# Antibody Fv substitutions against an archaeal CRM domain-containing protein

The target was a CRM domain-containing protein from Archaea.

Target sequence: MGDTSIMSRKVPESIRKEALSHDFQATIRIGKSGITETLLSEIDSQLTSKGIVKIKLNRGLFEKTDIPGVWDYISQETNSILVLARGNVGVLWR

Starting Fv, numbered sequentially along each chain: VH: EVQLLESGGGLVQPGGSLRLSCAASGFEFIYFQMSWVRQAPGKGLEWVSAISPRGGSTYYADSVKGRFTISRDNSKNTLYLQMNSLRAEDTAVYYCAKFIVSRGSFDFWGQGTLVTVSS VL: DIVMTQSPDSLAVSLGERATINCKSSQSLYVSNLGKDNLAWYQQKPGQPPKLLIYWASTRESGVPDRFSGSGSGTDFTLTISSLQAEDVAVYYCQQALSYPVTFGQGTKVEIK

The two are predicted to dock like this:
């Protein structure tokens, strides 16, 4: 059975509230090395252990028009749900 | 500056084939899902096909399934549409479009290339 | 397939007046993971490709004049041009990408009265 949904996973309201919380701190920063296999593995590890991860992109690393695609790409590569994407800040849940 | 430039359109007889190309520049092509969207003369927009950033997943409108093949070459920043068994109803301007999955929207479109299928 | 139905098919509006275009989807377009409706609006002028105006039902794309606004949720959406300008003569399309196939409304032609 093929999945026809482009974006269909239900996100608990508690997860959305956590993602927006001022107290929720980034634990991963993406720098000059970009989106590497090692980085994706670290994201996967935090998703497996904590279920949720906040990520910051270094300023100037990507053009503004690329940033939405970067979040979509990371979400796809880690089989996770993008619950917040605000400029250089993103939150993934799995 | 984002640019999408389609080419390969032209006049073809029913049952014929064409291959469309879309040269992309001004953005990191590999991060984006890409689509072909067509517009028959005087008609509305019809989504045709989509391909994931790495090419692992492809999707097709029922009207073209089995006849059209979408592909991409990320080393050349180029999107393709192989169109086989063309029919008169495939006559349209074909647009290459950059898709943002989380926004459900096409934020940049090429100028289009005209495909005319006529005896 | 999710059917997108626009109304009206065409409308004529005096320069400087408000234009209102409605779009109805056959299913809810709400996406819980982002808390947004998956609804976009496009403008297409003669001889040009479509141009993105609004995504997430109400978020204006960068560079789009603030006279363009989107509203609505679920299945009922509206594009409003608060003060129609001559350069706004175009066909407007709504679009969903909640599920494949991606589908567009049939278009609404806006003209100056």

All structures and binding outcomes here were predicted by computation, and none was measured.

## Mutant 1

With heavy-chain R54K + V101L and light-chain L98M, predicted affinity came out about even with the starting design. In CDR-H2, Lys54 kept arginine's contacts with target Tyr73 and Glu77 and added a salt bridge to Glu37. Leu101 in CDR-H3 reached target Gln76, and Met98 in CDR-L3 engaged target Met7, which light-chain Leu34 released. The starting Fv remained the working design.

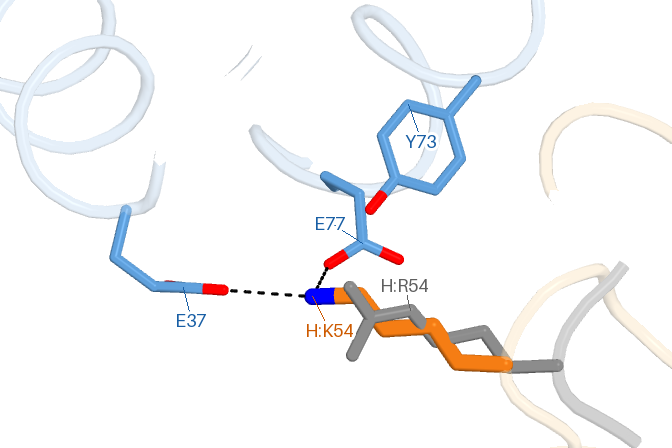
Heavy-chain R54K beside target Glu37, Tyr73 and Glu77, with the old side chain gray, the new one orange and the target blue. The close-ups each come from a single predicted structure, whose polar contacts are dashed; some don't hold up in repeat predictions, and the text doesn't count them.

## Mutant 2

With light-chain N33I, the Fv likely ranked alongside the working design. This CDR-L1 asparagine had touched target Val11, Ile81 and Arg16. Isoleucine lay along target Ser8 through Val11, reached Val83 and paired backbones with Arg9, apparently an even exchange. It was not kept.

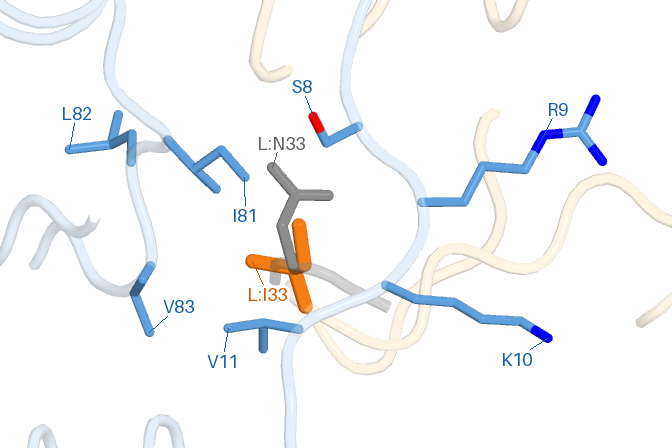
Light-chain N33I near target Ser8 through Val11 and Ile81 through Val83.

## Mutant 3

For light-chain Y100F, the binding outlook was likely neutral. Tyrosine in CDR-L3 had paired backbones with target Thr4 and rested against Ile6, whereas phenylalanine met Met1 instead. Light-chain Leu98 also lost its backbone bond to target Ile6, so this N-terminal arrangement seemed adaptable. Tyrosine stayed.

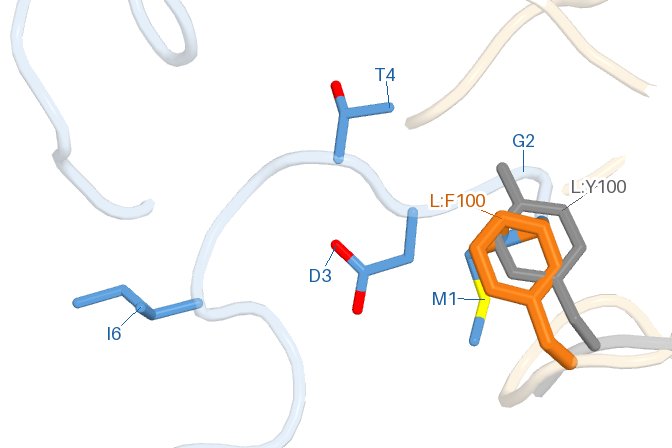
Light-chain Y100F near target Met1, Thr4 and Ile6.

## Mutant 4

Heavy-chain V101R amounted to a neutral change in the prediction. Arginine added contacts with target Ile6 and Gln76 but formed no salt bridge to Asp72. It retained valine's backbone hydrogen bond to that aspartate, which perhaps mattered more than the side chain. Valine stayed.

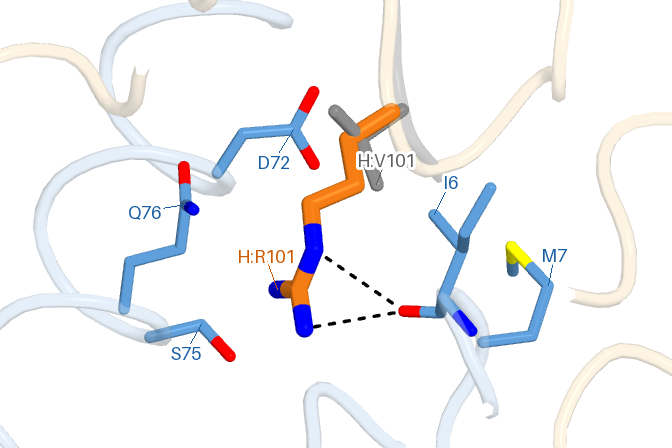
Heavy-chain V101R near target Ile6, Asp72 and Gln76.

## Mutant 5

After light-chain N33V, predicted affinity held near that of the working design. Valine preserved the contacts with target Val11 and Arg16, lost Ile81 and paired backbones with Arg9. Like isoleucine, it suggested that the amide was dispensable, but it was not adopted.

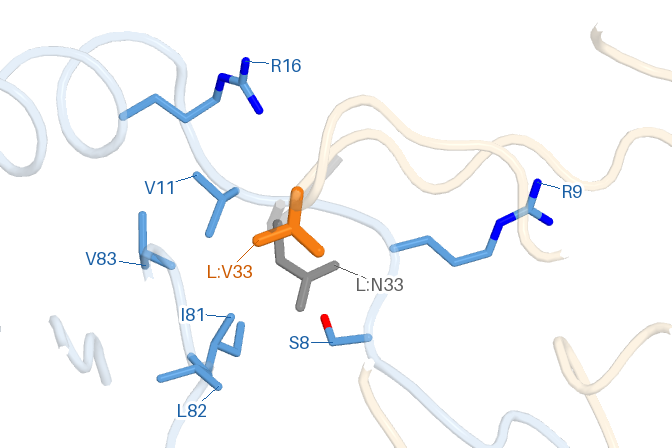
Light-chain N33V near target Arg9, Val11, Arg16 and Ile81.

## Mutant 6

In the model, light-chain L34F probably enhanced recognition of the target. Leucine in CDR-L1 had reached only target Met7. Phenylalanine kept that contact and spread onto the strand at Leu82, Val83 and Leu84, plausibly burying more hydrophobic surface. This mutant became the working design.

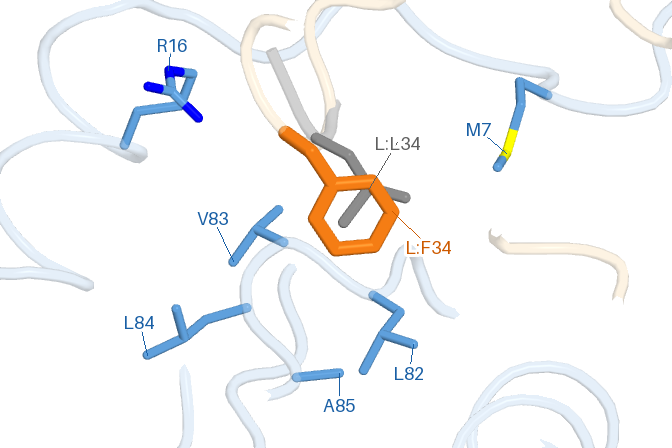
Light-chain L34F near target Met7, Leu82, Val83 and Leu84.

## Mutant 7

With light-chain V31E + F34N + Y100N, predicted affinity fell behind the working design. The original residues had covered target Ile6, Met7 and the strand, and none of their polar replacements held a stable contact. The pose shifted, costing heavy-chain contacts with target Asp66, Pro68 and Val70. Lost hydrophobic packing was a likely cause, and the set was dropped.

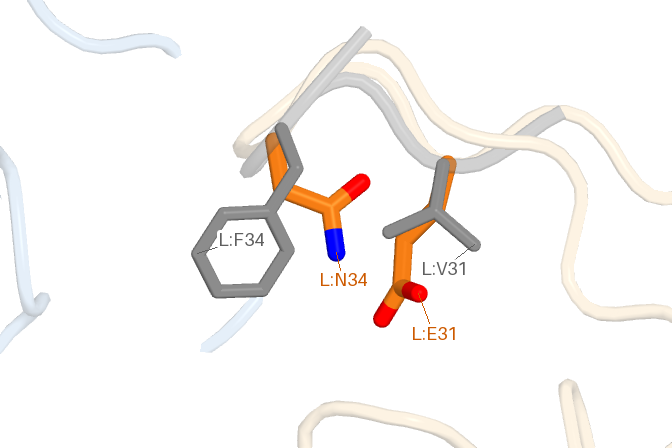
Light-chain F34N and V31E, with the old binder overlaid on the new pose and no target residue close enough to draw.

## Mutant 8

With light-chain S99E, the Fv probably bound about as well as the working design. Both serine and glutamate only grazed target Thr4, Ser5 and Ile6, leaving the new charge without an evident partner. Serine was retained.

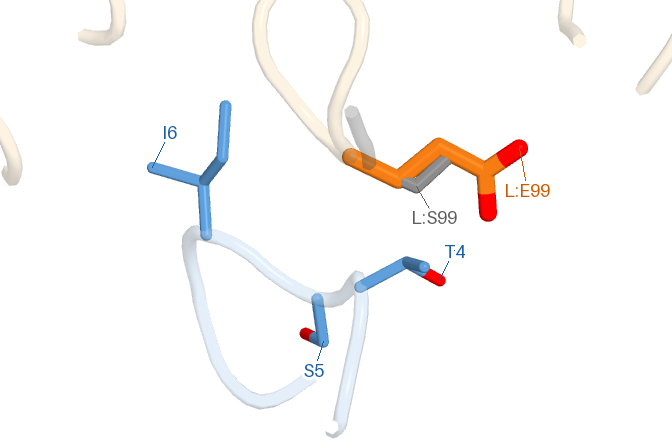
Light-chain S99E beside target Thr4, Ser5 and Ile6.

## Mutant 9

For heavy-chain Y31M + R54K and light-chain L98P, the outlook for binding was likely negative. Tyr31 in CDR-H1 had nestled among target Ile35, Phe62, Gly69, Val70 and Tyr73, and methionine lost Ile35 and Tyr73. Lys54 kept only its bridge to target Glu77, while Pro98 preserved the backbone bond to Ile6. Thinner packing around target Tyr73 may have explained the decline. None was kept.

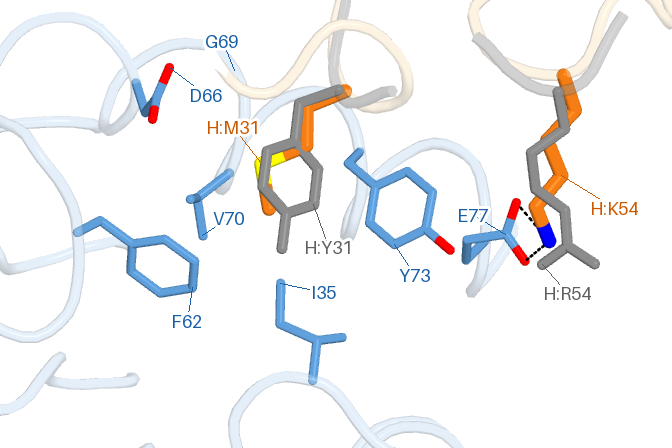
Heavy-chain Y31M and R54K near target Ile35, Phe62, Val70, Tyr73 and Glu77.

## Mutant 10

Heavy-chain V101N + R103M with light-chain S99H was a large predicted setback. In CDR-H3, Val101 had engaged target Asp72 and Arg103 had leaned on Pro68, while Ser99 was peripheral. The mutant could not be placed reliably on the target, so no new contacts could explain the loss. It was discarded.

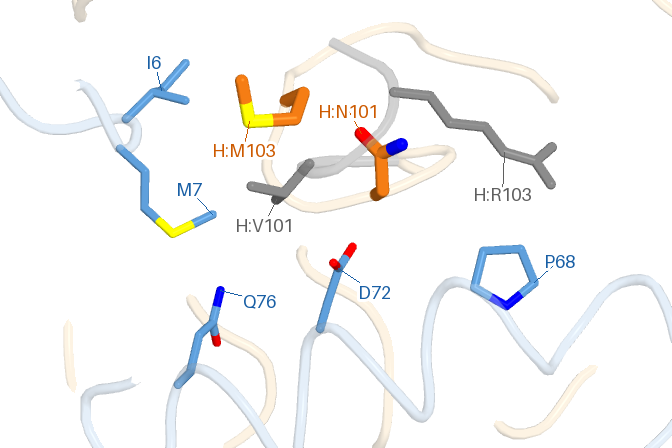
Heavy-chain V101N and R103M with target Pro68, Asp72 and Gln76.

## Mutant 11

Following heavy-chain Y31S + P53V and light-chain S99N, expected affinity dropped sharply. Again no trustworthy complex emerged. Tyr31 and Pro53 had both pressed against target Tyr73, and serine was presumably too small to fill the space left by Tyr31, though the effects were not separable. The working design stood.

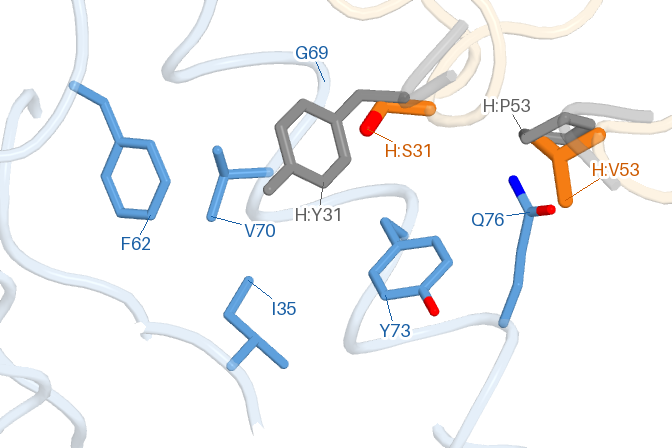
Heavy-chain Y31S and P53V with target Ile35, Phe62, Val70 and Tyr73.

## Mutant 12

According to the model, heavy-chain R54K + K98R with light-chain G35P probably improved recognition. At the base of CDR-H3, Lys98 had merely brushed target Thr65, but arginine hydrogen-bonded to its backbone and formed a salt bridge with Asp66. Lys54 bridged target Glu37 as well as Glu77, and Pro35 settled against Arg16, which glycine had scarcely reached. R54K had also appeared in neutral and weaker mutants, so its share was uncertain. All three entered the working design.

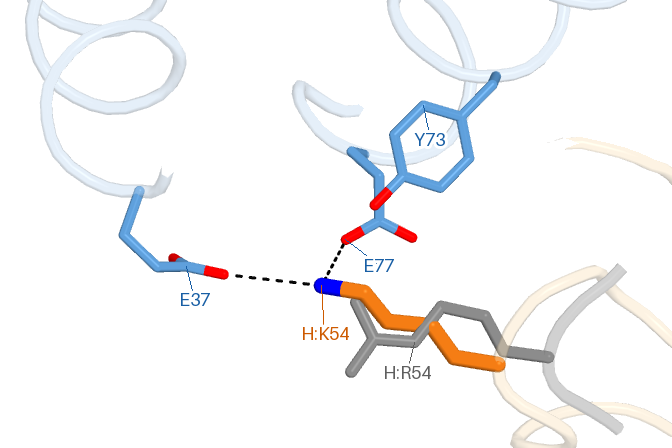
Heavy-chain R54K beside target Glu37, Tyr73 and Glu77.

## Mutant 13

With light-chain F34T, computed affinity came out level with the working design. Phe34 by now only skimmed target Met7, Arg16, Leu82 and Val83, and threonine made no lasting contact. The pose shifted, and heavy-chain Tyr31 gained a hydrogen bond to the target Ile35 backbone. The ring's benefit apparently depended on its surroundings, but phenylalanine stayed.

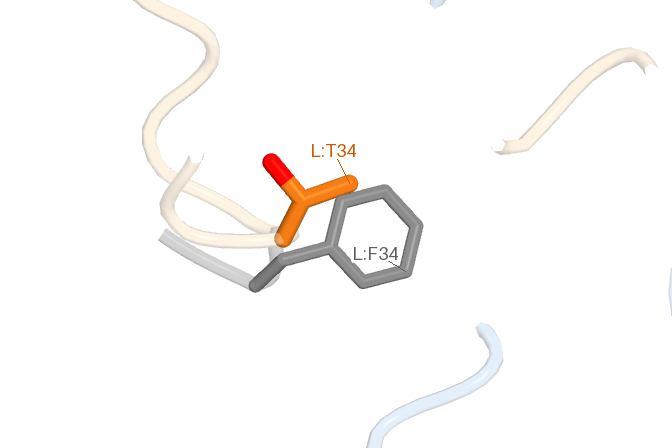
Light-chain F34T, with the old binder overlaid on the new pose and no target residue near enough to show.

## Mutant 14

With heavy-chain Y31E + S52A + S102R, the Fv likely ranked far below the working design. Ser102 had hydrogen-bonded to target Asp72 through backbone and side chain. In a different pose, Arg102 paired with target Glu37 and Glu77, and Glu31 left the hydrophobic patch for Glu37 and Thr38. Position 52 had no consistent contact either way. The new salt bridges evidently did not replace the original anchors, and the set was rejected.

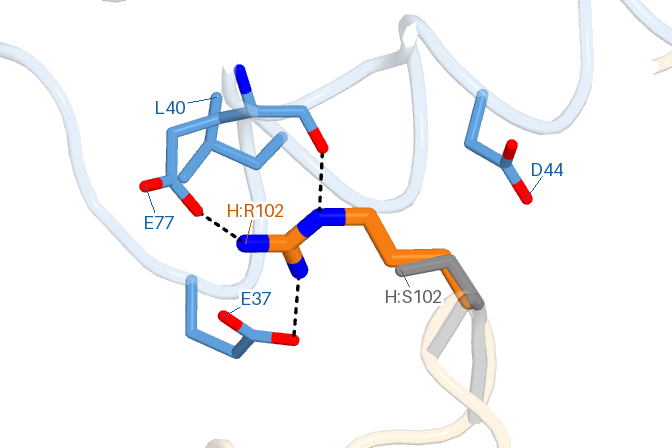
Heavy-chain S102R near target Glu37, Leu40, Asp44 and Glu77, with the old binder overlaid on the new pose.

## Mutant 15

For heavy-chain R98G and light-chain F34Q + Y100F, the binding forecast was unfavorable. Glycine gave up arginine's bonds to target Thr65 and Asp66, Gln34 only grazed Arg16, and Phe100 moved from Thr4 and Ile6 to Met1 and Gly2. Since Y100F and another polar residue at 34 had each been tolerated, R98G was the leading suspect. None was carried forward.

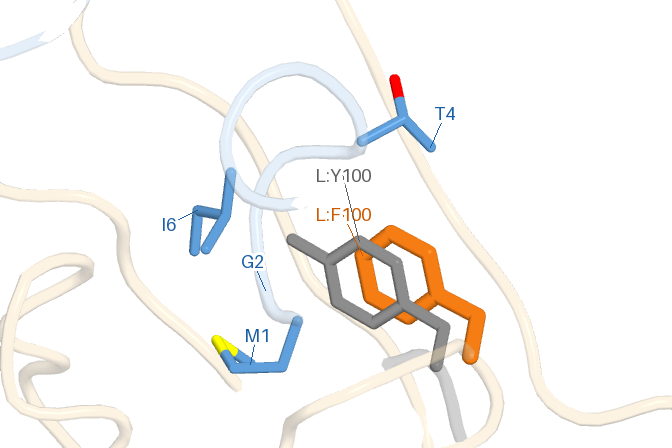
Light-chain Y100F near target Met1, Gly2, Thr4 and Ile6.

## Mutant 16

Heavy-chain F32L + Q33N with light-chain L98I was a predicted improvement. In CDR-H1, Asn33 hydrogen-bonded to target Gln76, where glutamine had found no steady partner, while Leu32 surrendered most of phenylalanine's packing against Asp66 and Gly69. Ile98 kept the backbone bond to target Ile6 but released Met7. Heavy-chain Phe108 and Tyr31 also gained contacts with target Thr65 and Val70, respectively. The gain could not be assigned to one substitution, and all three joined the working design.

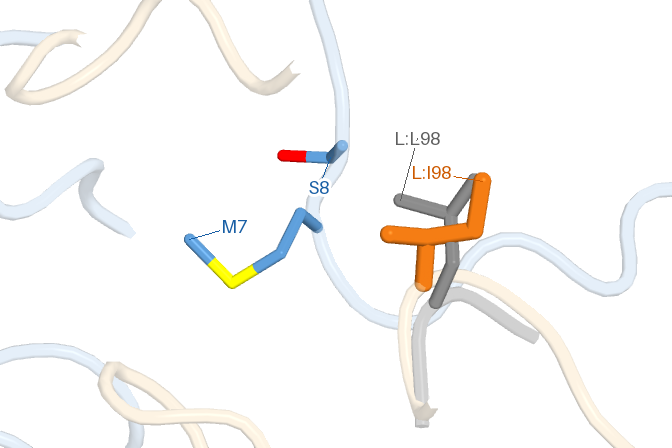
Light-chain L98I near target Met7 and Ser8.

## Mutant 17

After light-chain S99N, modelled affinity was maintained. Asparagine, like serine, made only glancing contact with target Thr4, Ser5 and Ile6. That tolerance pointed to the heavy-chain substitutions as the trouble in mutant 11. Serine stayed.

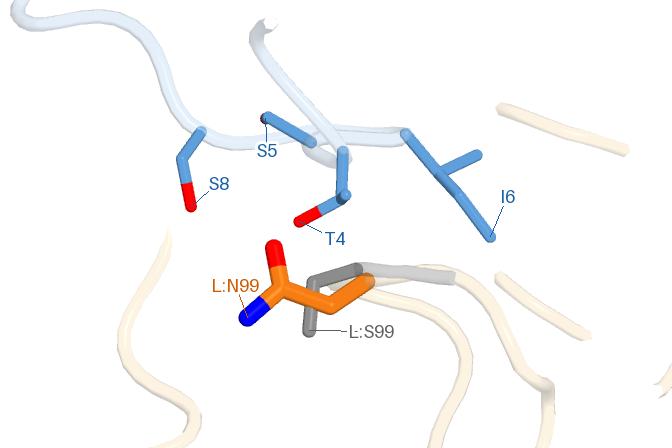
Light-chain S99N beside target Thr4, Ser5, Ile6 and Ser8.

## Mutant 18

In the model, heavy-chain R98Q probably impaired recognition. Shorter and uncharged, glutamine lost both the hydrogen bond to the target Thr65 backbone and the salt bridge to Asp66. As lysine had also made neither, arginine's reach and guanidinium group seemed to matter beyond charge alone. Arginine was retained.

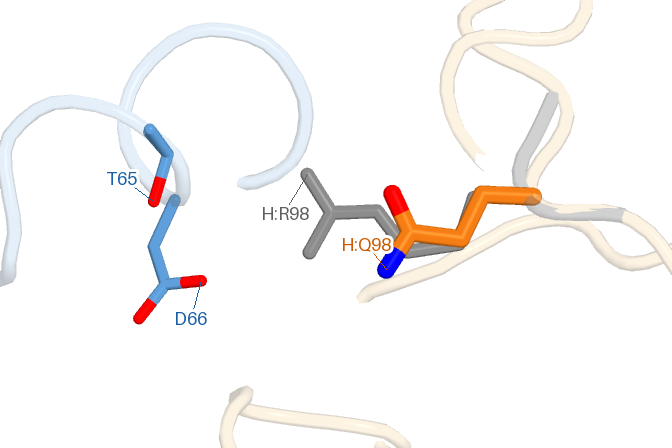
Heavy-chain R98Q beside target Thr65 and Asp66.

## What the target wanted

The best design was mutant 16, carrying heavy-chain F32L + Q33N + R54K + K98R and light-chain L34F + G35P + L98I. It was predicted to bind far better than the start, with a confidently modelled interface.

Final sequence: VH: EVQLLESGGGLVQPGGSLRLSCAASGFEFIYLNMSWVRQAPGKGLEWVSAISPKGGSTYYADSVKGRFTISRDNSKNTLYLQMNSLRAEDTAVYYCARFIVSRGSFDFWGQGTLVTVSS VL: DIVMTQSPDSLAVSLGERATINCKSSQSLYVSNFPKDNLAWYQQKPGQPPKLLIYWASTRESGVPDRFSGSGSGTDFTLTISSLQAEDVAVYYCQQAISYPVTFGQGTKVEIK

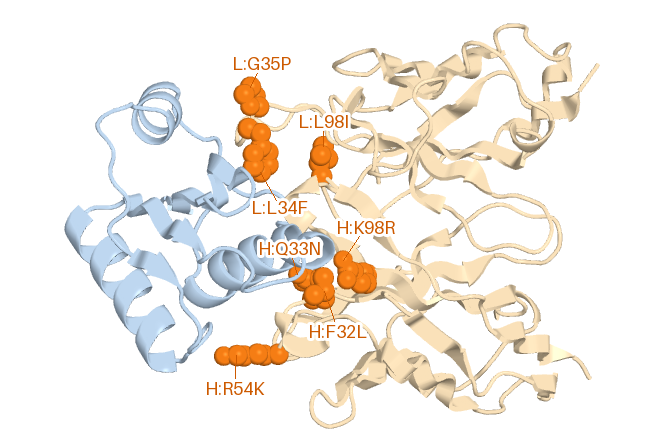
The final complex, with the target pale blue, the binder pale orange and the substituted side chains as orange spheres.

On the heavy chain, the predictions favored arginine at 98 for target Thr65 and Asp66, the clearest individually tested preference. They also favored tyrosine at 31 against target Ile35, Phe62, Val70 and Tyr73, a basic residue at 54 facing Glu77, and small, polar Ser102 at Asp72, although these were changed only in combinations. Pro53 on target Tyr73, Asn33 at Gln76, and Ile100 and Arg103 on Pro68 rounded out this surface.

On the light chain, the models favored nonpolar residues at 31 and 34 for target Met7 and the Leu82–Val83 strand, though the advantage of Phe34 was conditional. Pro35 rested on target Arg16, positions 98 and 100 bonded to the N-terminal backbone, and 33 and 99 tolerated single substitutions.

The predictions argued against removing heavy-chain Arg98, against combinations that replaced heavy-chain Tyr31 or disturbed the CDR-H3 tip, and against stripping several hydrophobic light-chain contacts at once. Extra contacts alone often brought no predicted gain.